# An antibody Fv against a Streptomyces carboxymuconolactone decarboxylase family protein

The starting design was an antibody Fv set against a loop and neighbouring helices of a carboxymuconolactone decarboxylase family protein from an unclassified Streptomyces. All structures and binding effects here were computed rather than measured, and may be mistaken.

Target: MTDRQRELIILRTAHRRGGSFVYDRHRAIAGSCGLDTRETAATAQALGEHPWADGELALLEASDALAAGEPLPQPLWDRLAGELPPEQLIELLILTGQCATMCATLGALHTPPDGGRTLSDGDSP

Starting design: VH: QVQLKESGPGLVQPSQTLSLTCTVSGFLFYRYNINWVRQATGRGLEWMGGVWADGDIYYNSALKSRLTITRDTSKSQVFLKMHSLQSEDTATYYCARALLSKKKKYAIFTAWGQGTTVTVSS VL: DIQMTQSPASLSASLGETVTIECRASEDINNILAWYQQKPGKSPQLLIYNADHLYTGVPSRFSGSGSGTQYSLKINSLQSEDVASYFCQHGYSYPWTFGGGTKLELK

Backbone model:
């Protein structure tokens, strides 16, 4: 996977898991991974608020499902399995798991911020 | 691969009801707005209506009295029915995925089907 | 309903030329404007959103500009694959409406 693809997955997973330390660290380096400021901010918003390329949207949707501990919906699985080689599918799964573990570990080692992280108001159609 | 595909009759008679089906694949269509847009020969595009991610349905007021849009999430399909057809309803009918963001200042159609041509003739 | 007026209705230009297509809204649409390209026999494809943001994969020779009620699409260094009809569309309020289109041909 490219640096850009990995960064999208990390930012989205950290956002969905409420890992503000992980999210803020990766927001700071996102530019070196090929994300502009607009794209970086969009990873913390409903996915319909930015016109992601379809391949990137599939990765972000997968990050959402995996961060929620849910199986990938069949249409998304079919898309990803048809477009990604098996090693990149495994990389996606491992990376989301590693990011989720990091968020949980840092949450356990720090007092959670008052008010916690929240998702943006609703998914925008 | 993201795809939207329209299907339905190519020829219908005046006063009859048009029934079209949009079958989608390659994305989580129930999380997005699926819309119908038509294009008559020599005319611009006309937004007809759509079903939003939350299941709400919106219509162009000019067509609302004749138009019904529904969806079947289990089949990944969106349906269009339009009754009281007239010759001016002859057009290519598209389904399209729309994205909306007032925060980012856009409302756009990011993926389109191939279109299906419908001719209304006596 | 907000009316979108495009000009010109048709346009002939040579390879390598710069062309500009105009779009006027009947009221202020706050830059909530998109441009679409429709090649012969094909479906429309998104080029520009939010008046001046290039959609992913669109060549940089395309650019959008404008504000309020007046908007433009510019094609620098015209290529043969740019032969198409072009449509503007506002997303400011329902119903979403499109311009009448501009048919671009090569000389």
């Amino acid at each position: 996977m490219t640096d850009r693809q990995r960064e999208l997955i990390i930012l989205r997973t950290a956002h969905r898991r409420g890992g503000s330390f992980v999210y803020d660290r990766h927001r700071a380096i996102a530019g070196s991974c090929g994300l502009d400021t607009r794209e970086t901010a969009a990873t913390a918003q409903a996915l319909g608020e930015h016109p992601w390329a379809d391949g990137e949207l599939a990765l972000l949707e997968a990050s959402d499902a995996l961060a929620a501990g849910e199986p990938l919906p069949q249409p998304l699985w079919d898309r990803l399995a048809g477009e990604l080689p098996p090693e990149q599918l495994i990389e996606l799964l491992i990376l989301t798991g590693q990011c989720a573990t990091m968020c949980a570990t840092l949450g356990a080692l720090h007092t959670p911020p008052d008010g916690g992280r929240t998702l943006s108001d609703g998914d925008s159609p | 691969q993201v795809q939207l595909k329209e299907s339905g009759p190519g020829l219908v008679q005046p006063s009859q009801t048009l029934s079209l089906t949009c079958t989608v694949s390659g994305f989580l269509f129930y999380r997005y707005n699926i819309n119908w847009v038509r294009q008559a020969t020599g005319r611009g595009l006309e937004w007809m209506g759509g079903v939003w991610a939350d299941g709400d349905i919106y219509y162009n007021s000019a067509l609302k009295s004749r138009l019904t849009i529904t969806r079947d999430t289990s089949k990944s399909q969106v349906f269009l029915k339009m009754h009281s057809l007239q010759s001016e309803d002859t057009a290519t009918y598209y389904c399209a995925r729309a994205l909306l963001s007032k925060k980012k200042k856009y409302a756009i159609f990011t993926a389109w089907g191939q279109g299906t041509t419908v001719t209304v003739s006596s | 309903d907000i009316q979108m007026t495009q000009s010109p209705a048709s346009l002939s230009a040579s390879l390598g030329e710069t062309v500009t297509i105009e779009c006027r809204a009947s009221e202020d649409i706050n830059n909530i404007l998109a441009w679409y390209q429709q090649k012969p026999g094909k479906s429309p494809q998104l080029l520009i959103y939010n008046a001046d943001h290039l959609y992913t994969g669109v060549p940089s020779r395309f650019s959008g500009s404008g504000s309020g009620t007046q908007y433009s699409l510019k094609i620098n260094s015209l290529q043969s694959e740019d032969v198409a009809s072009y449509f503007c569309q506002h997303g400011y309020s329902y119903p979403w409406t499109f311009g009448g289109g501009t048919k671009l041909e090569l000389k």

Binder residues are marked HC (heavy chain) or LC (light chain) and numbered sequentially along each chain; unmarked residues belong to the target.

The target's loop presented Pro51 to HC Leu99, HC Tyr106, HC Ile108, LC Tyr49 and LC Tyr55. On the helices, HC Leu28 and HC Tyr32 lay against Glu61, while salt bridges joined HC Arg31 to Asp64 and HC Arg97 to Asp54. LC His53 met Arg38. Each round altered the best design so far, called the parent, and was judged against it.

## Round 1: HC Leu28Phe and HC Ser101Thr

Phenylalanine in place of HC Leu28, with threonine in place of HC Ser101, was predicted to impair binding. The leucine had packed against Glu61, Pro73 and Leu76, and the serine against Glu49. Added bulk may have crowded either site, but the variant could not be placed reliably. The parent was kept.

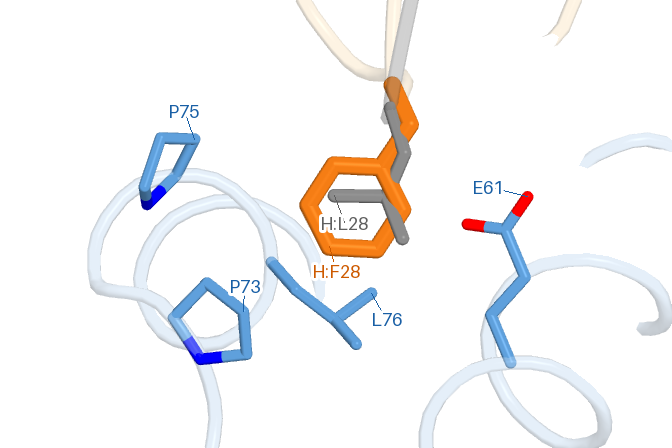
Phenylalanine (orange) in place of HC Leu28 (gray), with target residues Glu61, Pro73, Pro75 and Leu76 (blue). Throughout, dashed lines are the polar contacts of just the one model drawn; the text counts only contacts that most of the models share.

## Round 2: HC Lys103Arg and HC Lys104Ile

Arginine in place of HC Lys103 and isoleucine in place of HC Lys104 left predicted binding about the same, and neither was adopted. HC Lys103 had only grazed Gln45 and Glu49, whereas HC Lys104 had hydrogen-bonded to Gln45. An isoleucine side chain cannot make that bond, which suggested it was dispensable, although the variant's pose was uncertain.

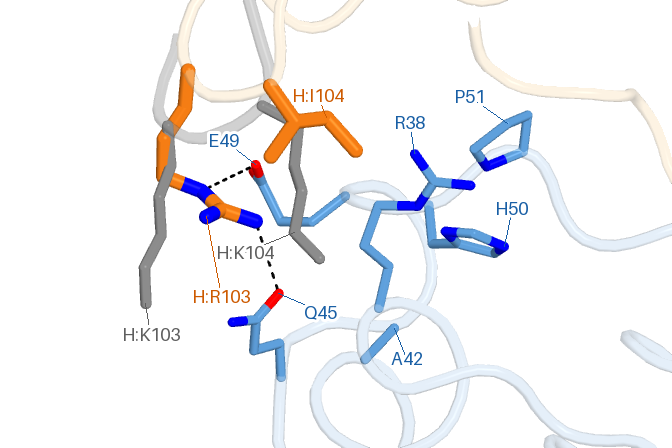
Arginine in place of HC Lys103 and isoleucine in place of HC Lys104, with Arg38, Gln45 and Glu49.

## Round 3: HC Leu99Val and HC Lys104Glu

Valine in place of HC Leu99, together with glutamate in place of HC Lys104, was predicted to improve binding. The leucine had packed against Pro51; the shorter valine lay along Glu49 and His50 as well. The glutamate exchanged the lysine's hydrogen bond to Gln45 for packing and a salt bridge with Arg38.

Elsewhere, HC Tyr32 gained contact with Leu47 and Gly48, and the backbone of HC Leu28 hydrogen-bonded to Glu61, while HC Tyr106 lost its bond to the His50 backbone. Closer seating and charge pairing may both have helped. Both replacements entered the parent.

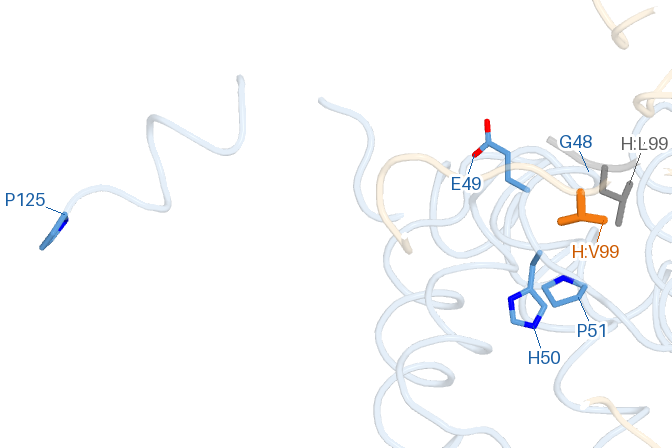
Valine in place of HC Leu99, with Gly48, Glu49, His50 and Pro51.

## Round 4: HC Arg31Asn and HC Val99Ile

Asparagine in place of HC Arg31 and isoleucine in place of HC Val99 were predicted to impair binding, and were dropped. The arginine had bridged to Asp64 despite the nearby positive charges of Arg12 and Arg16; asparagine merely brushed Gly48 and Glu61. Isoleucine kept the valine's contacts and added Gly48. The lost salt bridge was therefore a plausible cause, though not an isolated one.

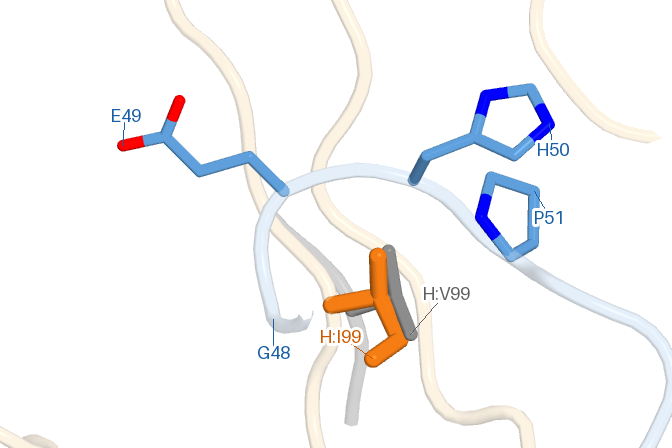
Isoleucine in place of HC Val99, with Gly48, Glu49, His50 and Pro51.

## Round 5: HC Phe27Tyr and LC Asn50Ser

This round put tyrosine in place of HC Phe27 and serine in place of LC Asn50, a pairing predicted to impair binding severely. The old residues had made only glancing contact, with Glu61 and Arg38 respectively, and no dependable pose emerged. The contacts did not explain so large a loss. The parent stood.

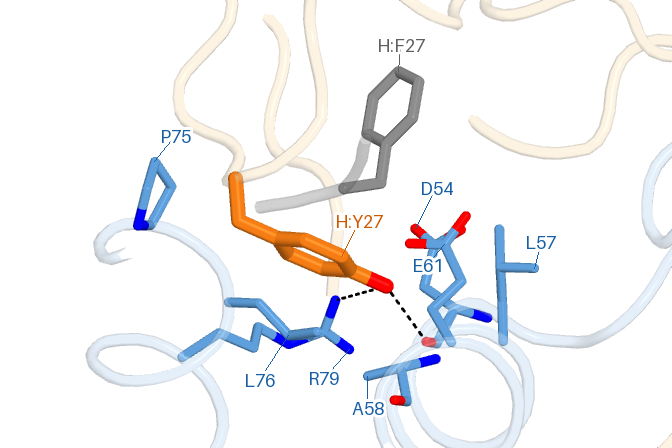
Tyrosine in place of HC Phe27, with Asp54, Leu57, Glu61 and Arg79.

## Round 6: HC Tyr32Leu and LC Asn50Gly

Leucine in place of HC Tyr32, with glycine in place of LC Asn50, was predicted to impair binding greatly, and both were discarded. The tyrosine had packed against Leu47, Gly48, Leu57 and Glu61 and hydrogen-bonded to Glu61, a bond beyond leucine's side chain. The new geometry was unresolved, however, and LC Asn50 had also been replaced in round 5, so it may have mattered despite its faint contact with Arg38.

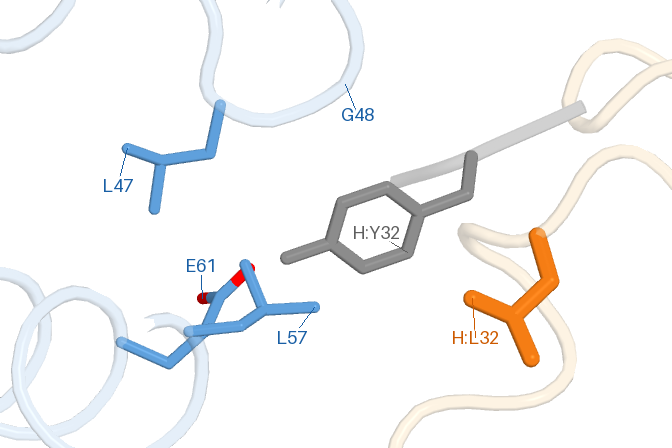
Leucine in place of HC Tyr32, with Leu47, Gly48, Leu57 and Glu61.

## Round 7: HC Phe27Asn and HC Leu28Tyr

A large impairment of binding was predicted for asparagine in place of HC Phe27 and tyrosine in place of HC Leu28. The leucine had fitted against Glu61 and Pro73, where a ring may have been awkward. The phenylalanine had scarcely reached Glu61, but perhaps supported its own loop. No trustworthy pose was available to test either idea, and the parent remained.

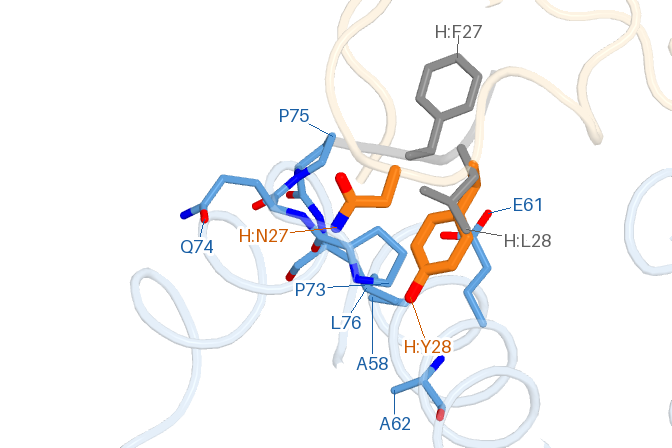
Asparagine in place of HC Phe27 and tyrosine in place of HC Leu28, overlaid on the parent's pose, with Glu61, Pro73 and Leu76.

## Round 8: HC Leu28Thr and HC Arg31Leu

Threonine in place of HC Leu28 and leucine in place of HC Arg31 were predicted to impair binding sharply, and were set aside. The variant's placement was unclear, but leucine could not preserve the salt bridge to Asp64, and threonine offered less nonpolar surface to Glu61 and Pro73. Both losses may have counted.

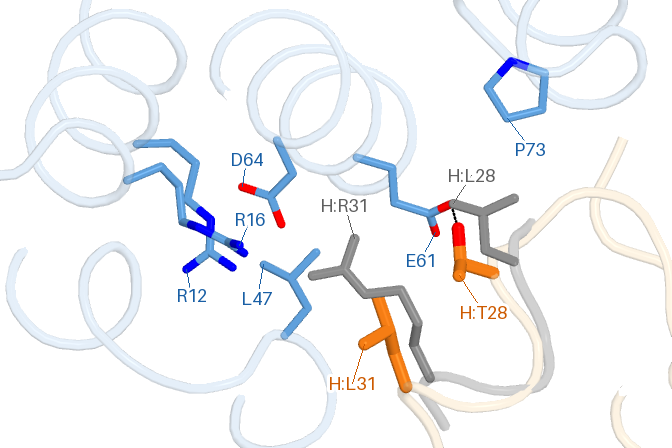
Threonine in place of HC Leu28 and leucine in place of HC Arg31, with Glu61, Asp64 and Pro73.

## Round 9: HC Leu28Asp and LC Tyr49Ala

With aspartate in place of HC Leu28 and alanine in place of LC Tyr49, binding was predicted to be badly impaired. In the parent's arrangement, aspartate would have brought a negative charge beside Glu61, and alanine would have removed a ring from Pro51. These remained inferences, since the variant found no convincing fit. Neither replacement was kept.

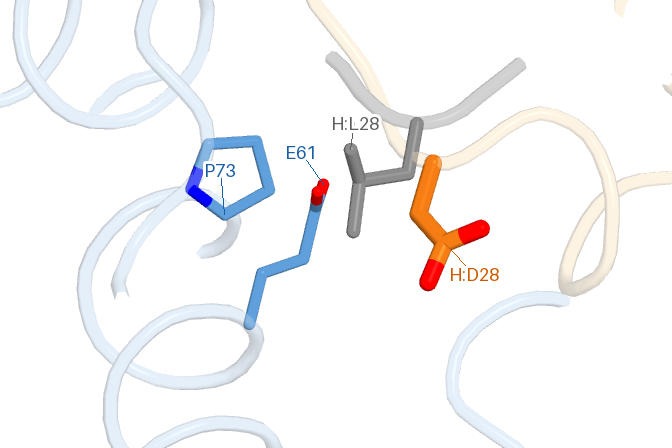
Aspartate in place of HC Leu28, with Glu61 and Pro73.

## Round 10: HC Arg97Asn and HC Tyr106Asn

Asparagine in place of both HC Arg97 and HC Tyr106 was predicted to impair binding severely, leaving the parent unchanged. The arginine had paired with Asp54; the tyrosine had covered Glu49, His50 and Pro51 and hydrogen-bonded to the Glu49 backbone. Short, neutral asparagine probably filled neither role, though its contacts could not be established.

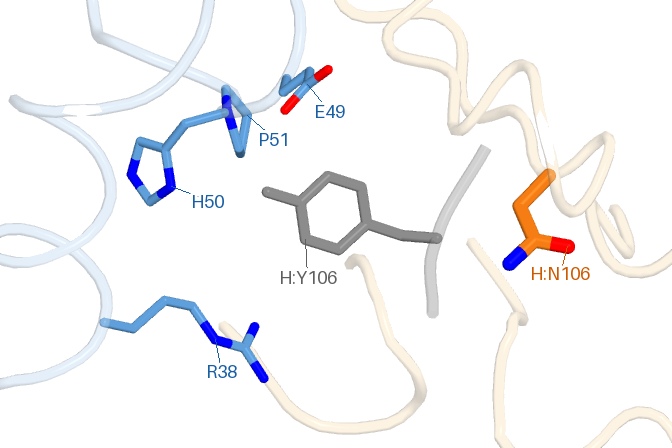
Asparagine in place of HC Tyr106, overlaid on the parent's pose, with Arg38, Glu49, His50 and Pro51.

## Round 11: HC Arg31Leu and LC Tyr55Phe

Leucine in place of HC Arg31, now with phenylalanine in place of LC Tyr55, was predicted to impair binding. Phenylalanine preserved the packing against Pro51, but leucine made no lasting target contact, again pointing to the lost Asp64 salt bridge. The setback was smaller than in round 8, suggesting that replacing HC Leu28 had added to the damage there. The parent was retained.

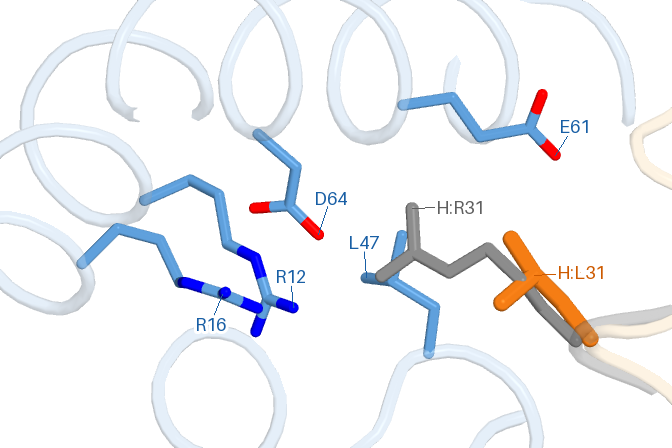
Leucine in place of HC Arg31, with Arg12, Arg16 and Asp64.

## Round 12: HC Tyr58Lys and LC His53Tyr

Lysine in place of HC Tyr58 and tyrosine in place of LC His53 were predicted to improve binding, and both were carried forward. The histidine had packed against and hydrogen-bonded to Arg38; the longer tyrosine kept the packing and bonded to Asp36 instead. Neither residue at HC position 58 touched the target consistently, making the LC replacement the likelier contributor, although it was not tested alone.

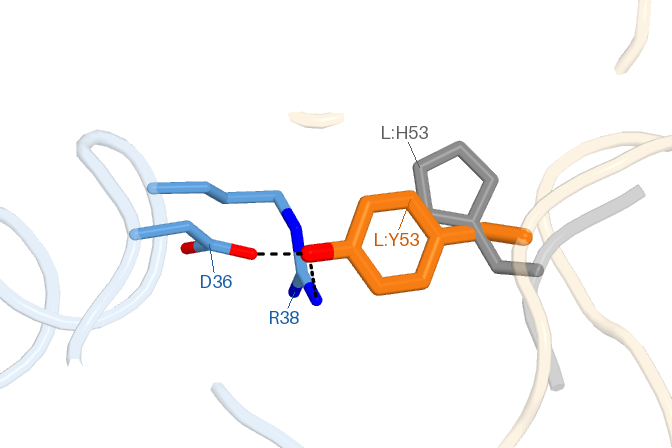
Tyrosine in place of LC His53, with Asp36 and Arg38.

## Round 13: HC Tyr106Arg and LC Tyr49Arg

Arginine in place of both HC Tyr106 and LC Tyr49 was predicted to impair binding greatly. Both rings had rested on Pro51, and HC Tyr106 had also held Glu49. The variant gave no credible pose, but lost aromatic packing and added positive charge near Arg38 were reasonable explanations. The parent stayed.

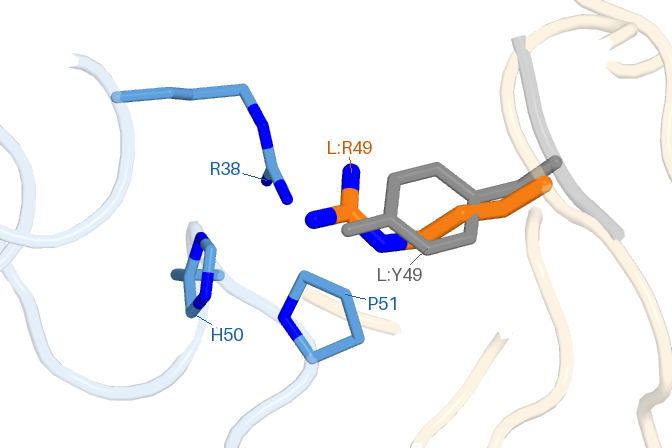
Arginine in place of LC Tyr49, overlaid on the parent's pose, with Arg38, His50 and Pro51.

## Round 14: HC Leu100Tyr and HC Ser101Asn

Tyrosine in place of HC Leu100, with asparagine in place of HC Ser101, was predicted to improve binding, and the pair was kept. The tyrosine, like the leucine, only skimmed Gly48 and Glu49. The serine had by now hardly touched Glu49, whereas asparagine packed against it and hydrogen-bonded to its backbone.

HC Tyr106 gave up its own bond to that backbone, bonded to Arg38 and His50, and packed against His50. Asparagine may thus have freed it for new partners, though a contribution from HC Tyr100 could not be excluded.

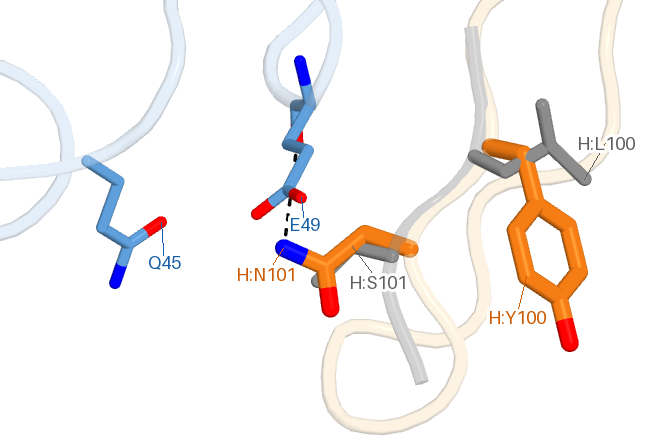
Tyrosine in place of HC Leu100 and asparagine in place of HC Ser101, with Gln45 and Glu49.

## The resulting design and the target's preferences

The best design combined the replacements of rounds 3, 12 and 14. It was predicted to bind far better than the start, with moderate confidence in the modelled interface. LC Tyr53 still packed against Arg38, but its bond to Asp36 was no longer seen.

Final design: VH: QVQLKESGPGLVQPSQTLSLTCTVSGFLFYRYNINWVRQATGRGLEWMGGVWADGDIKYNSALKSRLTITRDTSKSQVFLKMHSLQSEDTATYYCARAVYNKKEKYAIFTAWGQGTTVTVSS VL: DIQMTQSPASLSASLGETVTIECRASEDINNILAWYQQKPGKSPQLLIYNADYLYTGVPSRFSGSGSGTQYSLKINSLQSEDVASYFCQHGYSYPWTFGGGTKLELK

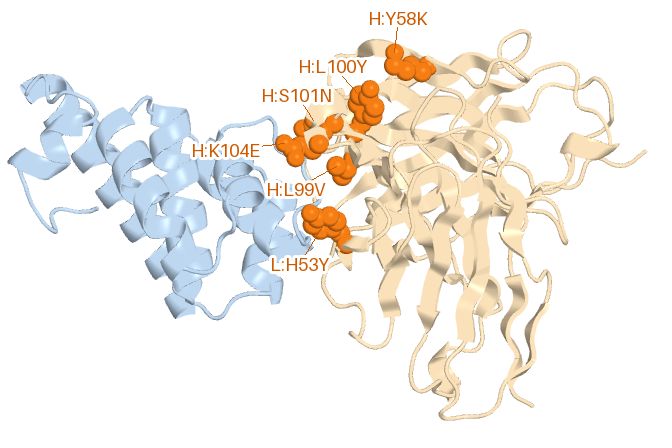
The final complex, with the target pale blue, the binder pale orange and side chains differing from the start as orange spheres.

The predictions favored nonpolar and aromatic side chains around Pro51, notably HC Val99, HC Tyr106, HC Ile108 and LC Tyr49, with an amide at HC position 101 reaching the Glu49 backbone. Beside Glu61, they favored aliphatic HC Leu28 and the ring and hydroxyl of HC Tyr32. The preferred charges were complementary: HC Arg31 for Asp64, HC Arg97 for Asp54 and HC Glu104 for Arg38, with LC Tyr53 packing alongside.

Because replacements came in pairs, each preference remained an inference. On that footing, the predictions argued against removing the salt-bridging arginines, exchanging the interface tyrosines for nonaromatic residues, putting aromatic or polar side chains at HC position 28, and assuming that lightly contacting HC Phe27 and LC Asn50 were free to change.